Interviewer: The target is a two-component system response regulator, possibly just one domain of it, and the binder is a 64-residue minibinder.

Target: MILAEDSTLLREGLVRLLIEEGHEVVASVGDGDALLSTTAAYRPDVIVTDVRMPPTHTDEGLRAALEIRKRWPEIGVLVLSQYVEKRYATELITGDSERVGYLLKDRVAQVGEFLDALERVAAGGAAFDPEVVRRLLARTTHTDPLAKLTVREREVLEKMAQGHTNPGIAESLFISLSAVEKHVNALFDKLELASTAGYSRRVLAILRYLGS

Starting design: MPRRRRPEWVLLNGEFDTDEERRAFVDLARERYAGFELILPRYLAEGGKVSLVLLFRRPRRARR

Modelled complex:
Amino acid sequence: MILAEDSTLLREGLVRLLIEEGHEVVASVGDGDALLSTTAAYRPDVIVTDVRMPPTHTDEGLRAALEIRKRWPEIGVLVLSQYVEKRYATELITGDSERVGYLLKDRVAQVGEFLDALERVAAGGAAFDPEVVRRLLARTTHTDPLAKLTVREREVLEKMAQGHTNPGIAESLFISLSAVEKHVNALFDKLELASTAGYSRRVLAILRYLGS
Amino acid sequence: MPRRRRPEWVLLNGEFDTDEERRAFVDLARERYAGFELILPRYLAEGGKVSLVLLFRRPRRARR
Repeated sequence: MILAEDSTLLREGLVRLLIEEGHEVVASVGDGDALLSTTAAYRPDVIVTDVRMPPTHTDEGLRAALEIRKRWPEIGVLVLSQYVEKRYATELITGDSERVGYLLKDRVAQVGEFLDALERVAAGGAAFDPEVVRRLLARTTHTDPLAKLTVREREVLEKMAQGHTNPGIAESLFISLSAVEKHVNALFDKLELASTAGYSRRVLAILRYLGS
Repeated sequence: MPRRRRPEWVLLNGEFDTDEERRAFVDLARERYAGFELILPRYLAEGGKVSLVLLFRRPRRARR
């Protein structure tokens, strides 16, 4: 197998874990171009990659994964994403869903689920995080993600998306800073942005607004 | 050889402003996972930050 992860320390930890579980890691790489070239050279049974890698940290790993699926459909592909990104999940499952997986990156912290998904994809199956599946099904029912927000909460979120800080929002909307903070907390709860390690709920809320 | 039962794994990663914060995190992780073996501690100080990865393992016993 080949692992693509741009974090040097996380890559070391994942490689050690995979070796201890009896996997042969023929290469580990830190960017999408290296993933493509190394895959062409080794032709592994499965690759694991992040969506976001250097140089732009946007979708380099996903683009590499899509190219690998096109060129070598026999190679299993497991993609890890920081959060559910409907566009990327849709692109990955267009056509046959054999030998493809898409997991949220917090599933890597739940190592048993990660290892099970890896083995399933390597064996020719599919592995999708239940949260990814739920979000894709909700999309087909056409639900407005912002429908739960009050007018005030929506106004606050719009100012966030324009780059305003909480004090700047308070000034712009002519309300107190404490009122802004209450609206921010309420919209986080309504958008179901549960606390996740290392992720900003503010950034996730802005992305939800811009994707609507 | 017969396939061994999969152990319990915990993989932790983090980034800190100081080595003191990193050490405090490691102490908490060792306390929380006291029944686990620490397989891989790795630390990196770069760009004014301290990063870590910790890999813990506990053999999983068969249930009857």

Where does the binder sit?

Designer: Its three strands lie against a helical surface of the target, with hydrophobic Leu9, Leu14 and Leu17 beside charged Glu12, Arg16, Glu20 and Glu21. All structures and binding effects here are computed, and would take experiments to confirm.

Interviewer: Binder Leu55, on strand 3, rests against target Arg16 and Leu17. Does L55W retain, exceed or fall short of the starting design's binding?

Designer: It falls far short in the prediction, with no reliable placement on the target. Tryptophan is probably too bulky here.

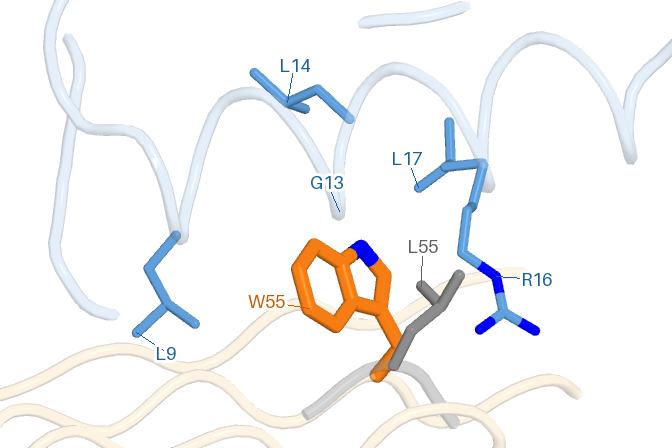
L55W near target Gly13, Arg16 and Leu17, with the old side chain gray, the new one orange and target residues blue. The close-ups each come from a single predicted structure, whose polar contacts are dashed; a bond that most other predictions lack is treated as absent in the text.

Interviewer: Binder Lys49, also on strand 3, has no steady target contact. Would K49L bind less well?

Designer: No, it is predicted to bind about as well. Leucine finds no partner either, and the starting sequence remains the working design.

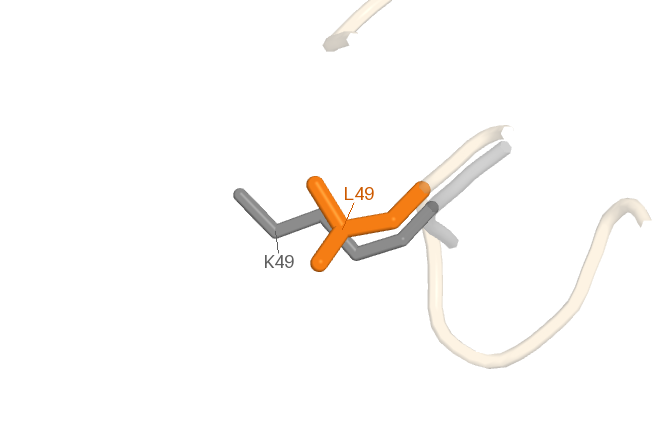
K49L, with no target residue close enough to draw.

Interviewer: L55H replaces the binder leucine against target Arg16 and Leu17. Is binding increased, decreased or unchanged?

Designer: Greatly decreased, as modelled, and no convincing complex forms. Together with tryptophan, histidine suggests that this spot prefers a modest aliphatic side chain to a bulky or polar ring.

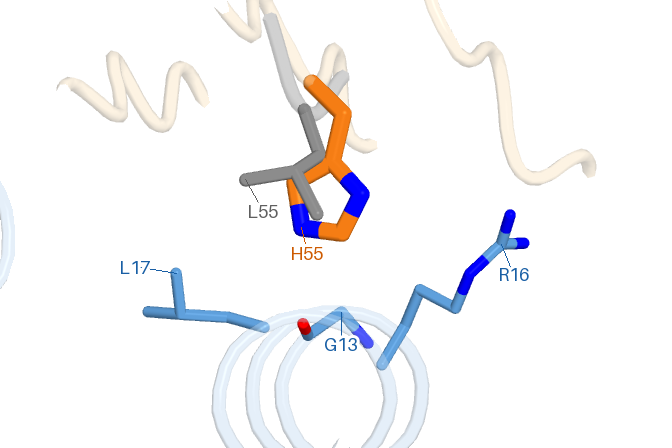
L55H overlaid on the earlier pose, beside target Gly13, Arg16 and Leu17.

Interviewer: Binder Tyr43, on strand 2, only grazes target Leu9. How would Y43S change the interaction?

Designer: It likely wouldn't, by the prediction. Serine grazes the same leucine, so the ring seems to add little. The substitution isn't kept.

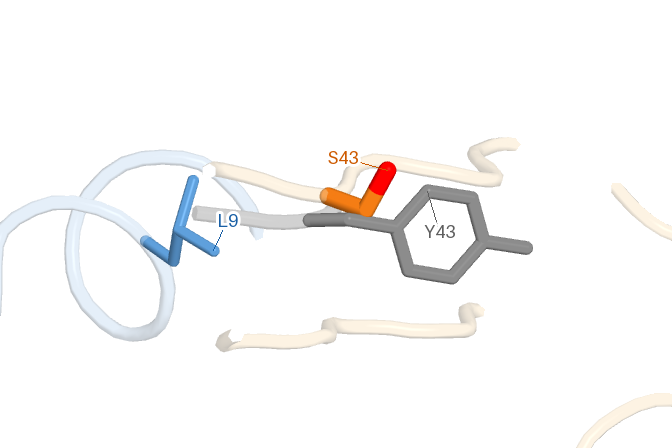
Y43S beside target Leu9.

Interviewer: Next door, binder Arg42 lies against target Glu12 in a salt bridge. Would R42F bind any differently?

Designer: Yes, it is expected to bind more weakly, and its placement becomes uncertain. Phenylalanine cannot pair with the acid, which probably explains the loss.

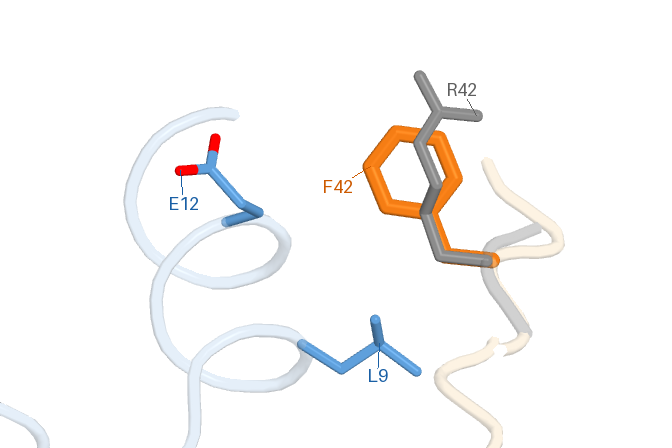
R42F beside target Leu9 and Glu12.

Interviewer: Binder Gly14, on strand 1, makes no consistent target contact. Is G14E tolerated without loss of affinity?

Designer: Yes, and predicted affinity even improves greatly, making this the working design. The glutamate has no steady partner either. Elsewhere, binder Leu40 gains contact with target Glu12, while binder Leu11 loses target Leu10. Those shifts hardly explain so large a gain, but replacing a flexible glycine may steady the strand.

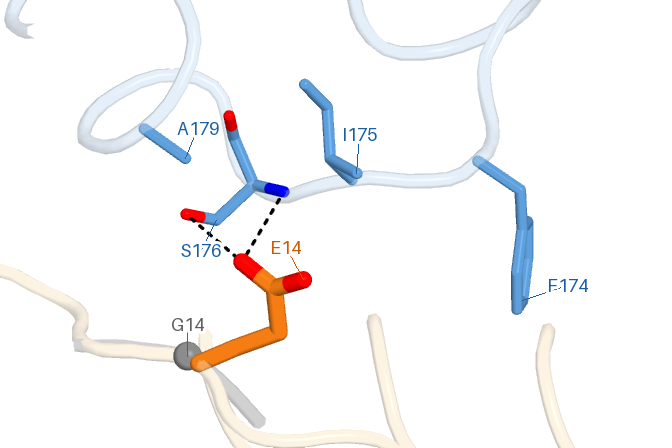
G14E, with the old binder overlaid on the new pose, near target Phe174, Ile175, Ser176 and Ala179.

Interviewer: Binder Gly47 sits in a loop without regular target contact. Does G47R retain, exceed or fall short of the working design's binding?

Designer: It retains it, as computed. The arginine picks up no lasting contact and isn't carried forward.

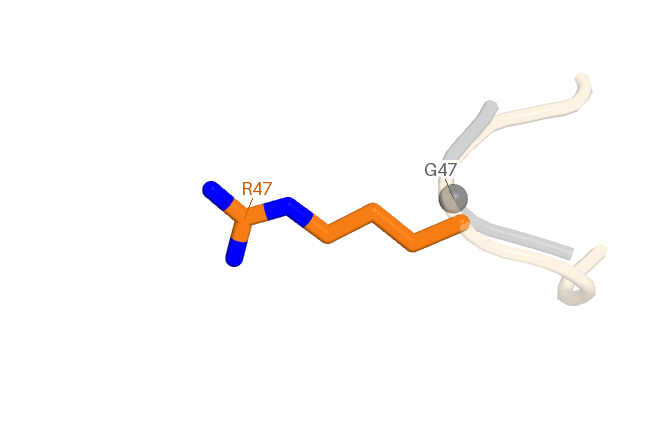
G47R, with no target residue within drawing range.

Interviewer: Binder Ala29 and Arg32, on the helix, have no steady target partners, while Leu44 on strand 2 meets target Leu9. Would A29M+R32V+L44V bind less well?

Designer: Yes, far less well in the prediction. Val44 still meets target Leu9 and the helix positions remain unengaged, but binder Leu40 loses target Glu12. Valine may pack less fully at 44 or suit the helix poorly at 32; this trial cannot separate the substitutions.

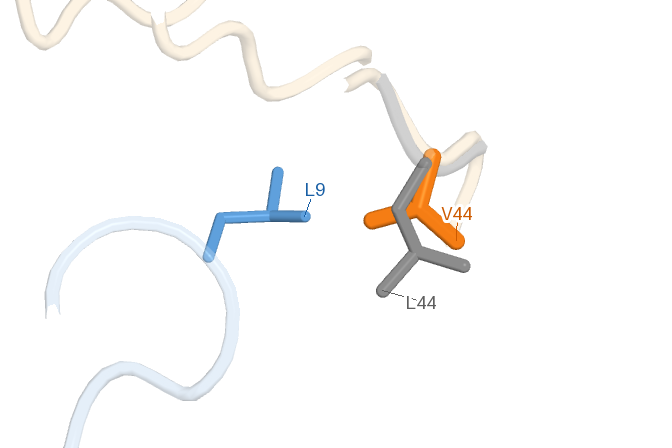
L44V beside target Leu9.

Interviewer: On strand 1, binder Leu11 touches target Leu14 and binder Glu14 has no steady partner. On strand 2, Ile39 touches target Arg16. How would you classify the effect of L11G+E14G+I39V?

Designer: Predicted binding is sharply decreased, with no dependable bound arrangement. Two hydrophobic side chains are removed or trimmed and two glycines enter a strand, so both packing and fold could suffer.

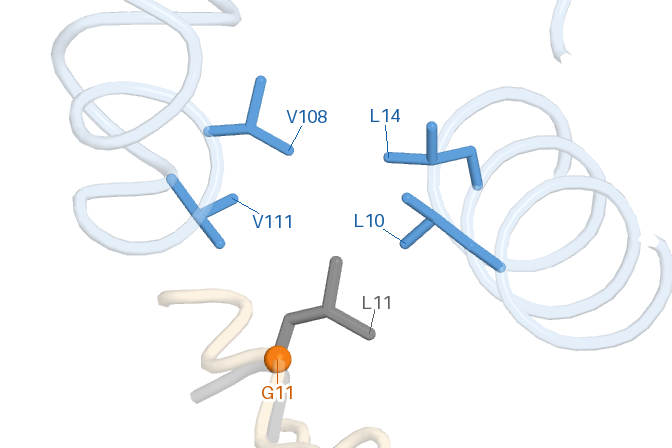
L11G overlaid on the earlier pose, near target Leu10, Leu14, Val108 and Val111.

Interviewer: Binder Glu8, early in strand 1, has no persistent target contact. How would E8R change the interaction?

Designer: It would weaken it greatly, according to the prediction, leaving the binder's position unresolved. Direct contacts don't explain that. Perhaps reversing a charge beside the binder's arginine-rich N-terminal loop disturbs its shape.

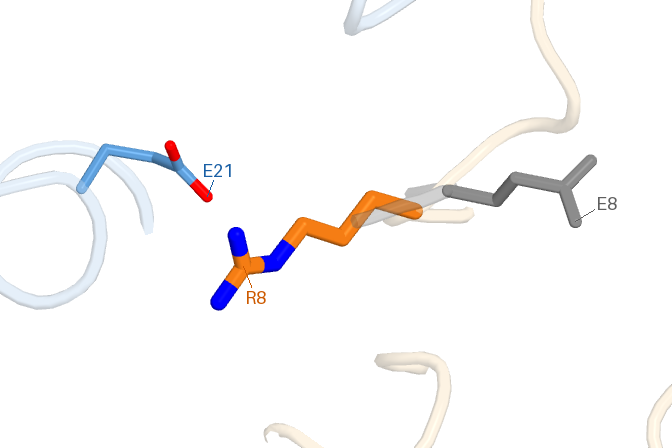
E8R near target Glu21.

Interviewer: Binder Leu12, on strand 1, has no steady partner. Leu44 lies against target Leu9, which binder Leu52 on strand 3 just brushes. Would L12V+L44K+L52F bind any differently?

Designer: Yes, more weakly as modelled. Each new residue keeps its predecessor's contact pattern, so the cause is unclear. A charged lysine against the target's leucine is one possibility, and altered packing within the binder is another.

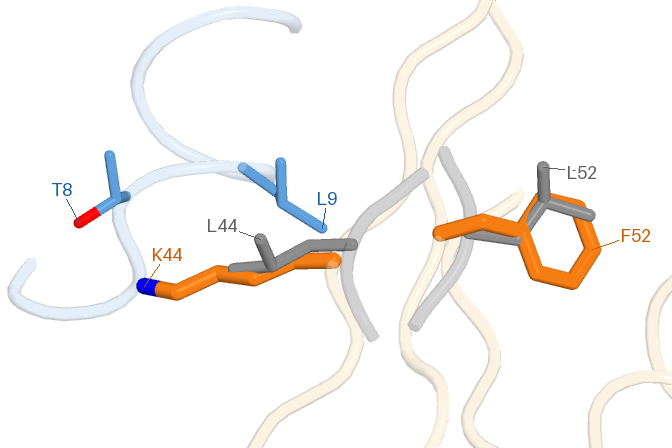
L44K+L52F beside target Thr8 and Leu9.

Interviewer: Binder Asn13, on strand 1, touches target Leu10, binder Glu14 has no steady contact, and binder Arg42 pairs with target Glu12. Is N13H+E14G+R42E tolerated without loss of affinity?

Designer: No, much of the predicted affinity is lost. His13 still touches target Leu10 and Gly14 has no partner. Glu42 puts a negative charge near target Glu12, which also loses binder Leu40. Repulsion and the returning glycine are both plausible causes, though neither is isolated here.

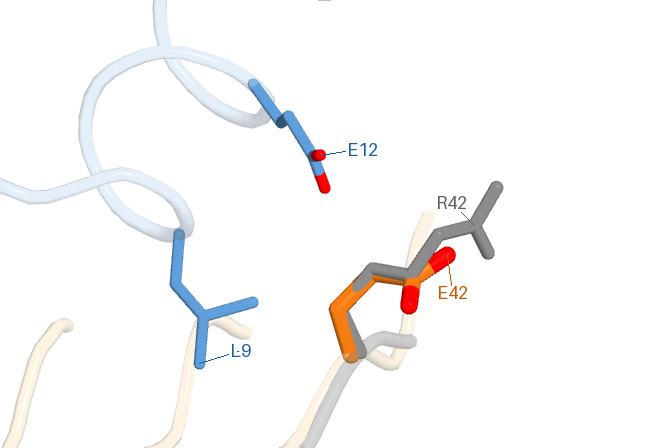
R42E beside target Leu9 and Glu12.

Interviewer: Binder Pro7, in the N-terminal loop, lightly touches target Glu21. Does P7V retain, exceed or fall short of the working design's binding?

Designer: It is predicted to fall short. Val7 keeps that light touch, but binder Arg6 loses target Glu21 and its hydrogen bond to the Gly112 backbone. Binder Arg5 now engages target Glu21 and Leu115, apparently without making up the difference. Proline's rigidity may hold Arg6 in position.

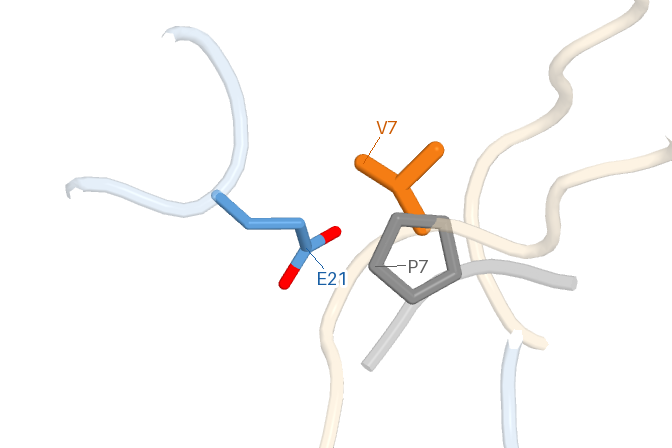
P7V beside target Glu21.

Interviewer: Binder Arg4 in that loop and Pro41 on strand 2 lack steady contacts, while Asn13 meets target Leu10. Would R4D+N13H+P41V bind less well?

Designer: No, it is predicted to bind better, and it becomes the working design. His13 keeps target Leu10, Asp4 and Val41 have no steady partners, and binder Leu11 gains contact with target Gly13. Valine may suit a strand better than proline, and aspartate may temper the loop's positive charge, but no single substitution can take the credit.

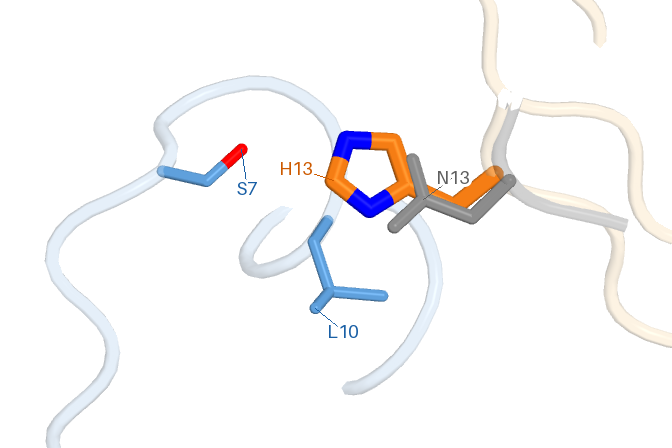
N13H beside target Ser7 and Leu10.

Interviewer: In this working design, the binder's loop residue Gly47 still lacks a target partner. Does G47R leave binding increased, decreased or unchanged?

Designer: Essentially unchanged in the prediction. Arginine again seems to have nothing to engage, so glycine stays.

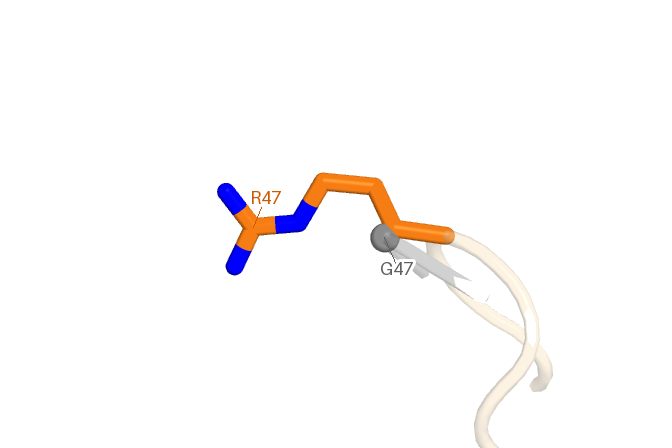
G47R, with no target residue near enough to show.

Interviewer: Binder Leu38, on strand 2, makes no sustained target contact. How would L38V change the interaction?

Designer: It is expected to weaken it. Val38 has no partner either. Binder Ile39 gains a backbone hydrogen bond to target Arg16 and contact with Glu20, but binder Arg6 loses target Gly112, Leu115 and Asp116. A smaller side chain may shift how the sheet sits, at the loop's expense.

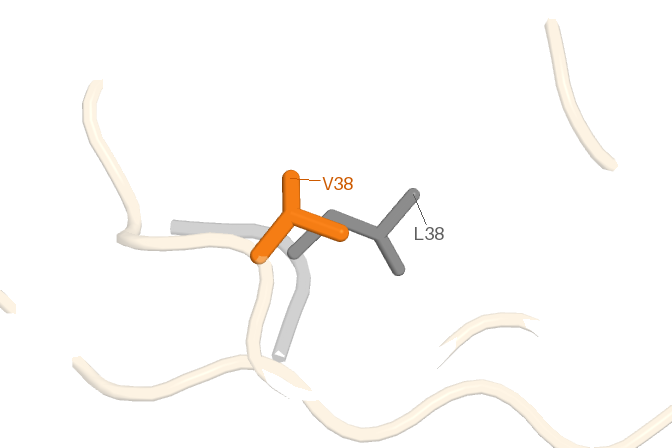
L38V, with no target residue close enough to draw.

Interviewer: Binder Arg6 forms salt bridges with target Glu21, Asp116 and Glu119, rests on Leu115 and hydrogen-bonds to the Gly112 backbone. Binder Leu11 meets target Gly13 and Leu14, and binder Leu12 now touches target Phe174. Would R6K+L11A+L12P bind any differently?

Designer: Yes, far more weakly as computed, with no credible docked position. Lysine offers fewer hydrogen bonds, alanine less hydrophobic surface, and proline can break a strand. Any of these could contribute.

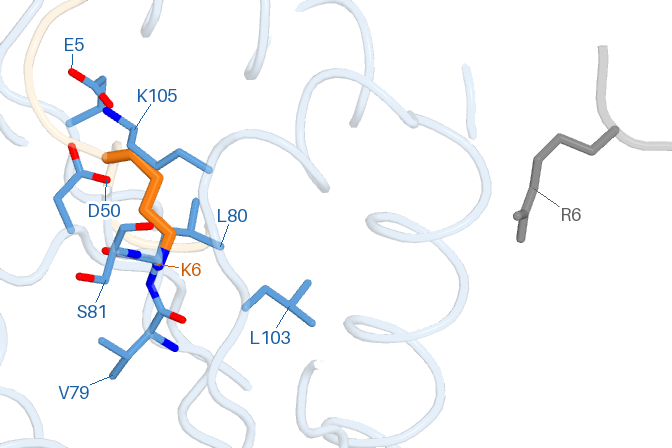
R6K overlaid on the earlier pose, with target residues including Glu5, Asp50, Ser81 and Lys105.

Interviewer: R6N changes only that binder arginine, with its network around target Glu21, Asp116 and Glu119. Is it tolerated without loss of affinity?

Designer: No, predicted affinity drops steeply. Asn6 holds no steady target contact, probably because it is too short to span the site and has no charge to pair with the acids.

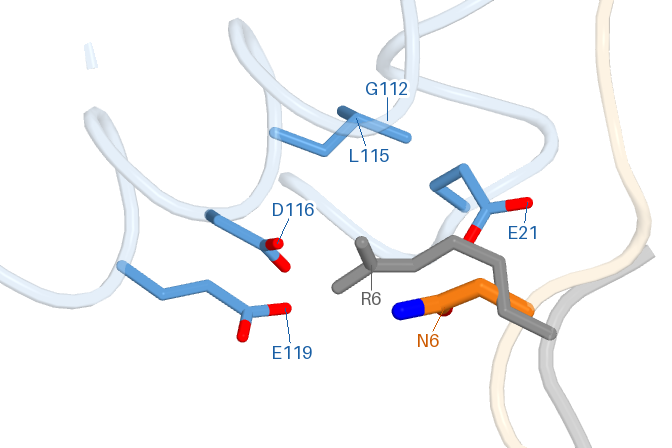
R6N near target Glu21, Gly112, Leu115, Asp116 and Glu119.

Interviewer: Which design comes out best overall?

Designer: The one carrying G14E and R4D+N13H+P41V. It is predicted to bind far better than the start, with a confidently modelled interface.

Final design: MPRDRRPEWVLLHEEFDTDEERRAFVDLARERYAGFELILVRYLAEGGKVSLVLLFRRPRRARR

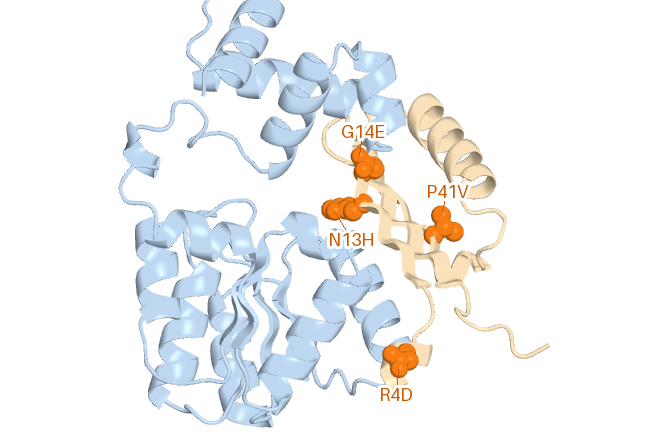
The whole final complex, with the target pale blue, the binder pale orange and side chains that differ from the start as orange spheres.

Interviewer: What does this target want from a binder?

Designer: The predictions favor a hydrophobic sheet face flanked by arginines. Binder Trp9 covers target Leu17 and Val111 and hydrogen-bonds to Glu21. Binder Leu11 meets target Gly13 and Leu14, binder Leu44 and Val53 cover target Leu9, and binder Leu55 fits against target Arg16 and Leu17. Around them, binder Arg6 reaches target Glu21, Asp116 and Glu119, while binder Arg42 and Arg57 pair with target Glu12 and Glu20, respectively. Single substitutions support long, positive side chains at 6 and 42 and a medium aliphatic one at 55; the other roles rest mainly on modelled contacts.

The final model also covers a second patch. Binder Leu12, Phe25, Leu28, Ala29, Arg32 and Tyr33 form a largely hydrophobic surface around target Phe174, binder Glu14 touches target Ile175, and binder Glu15 pairs with target Lys182.

Residues with little direct contact matter too, possibly by holding these surfaces in shape: the predictions favor keeping binder Pro7, Glu8 and Leu38, and glutamate over glycine at 14. They disfavor tryptophan or histidine at 55, a short neutral side chain at 6, and giving up the positive charge that faces target Glu12.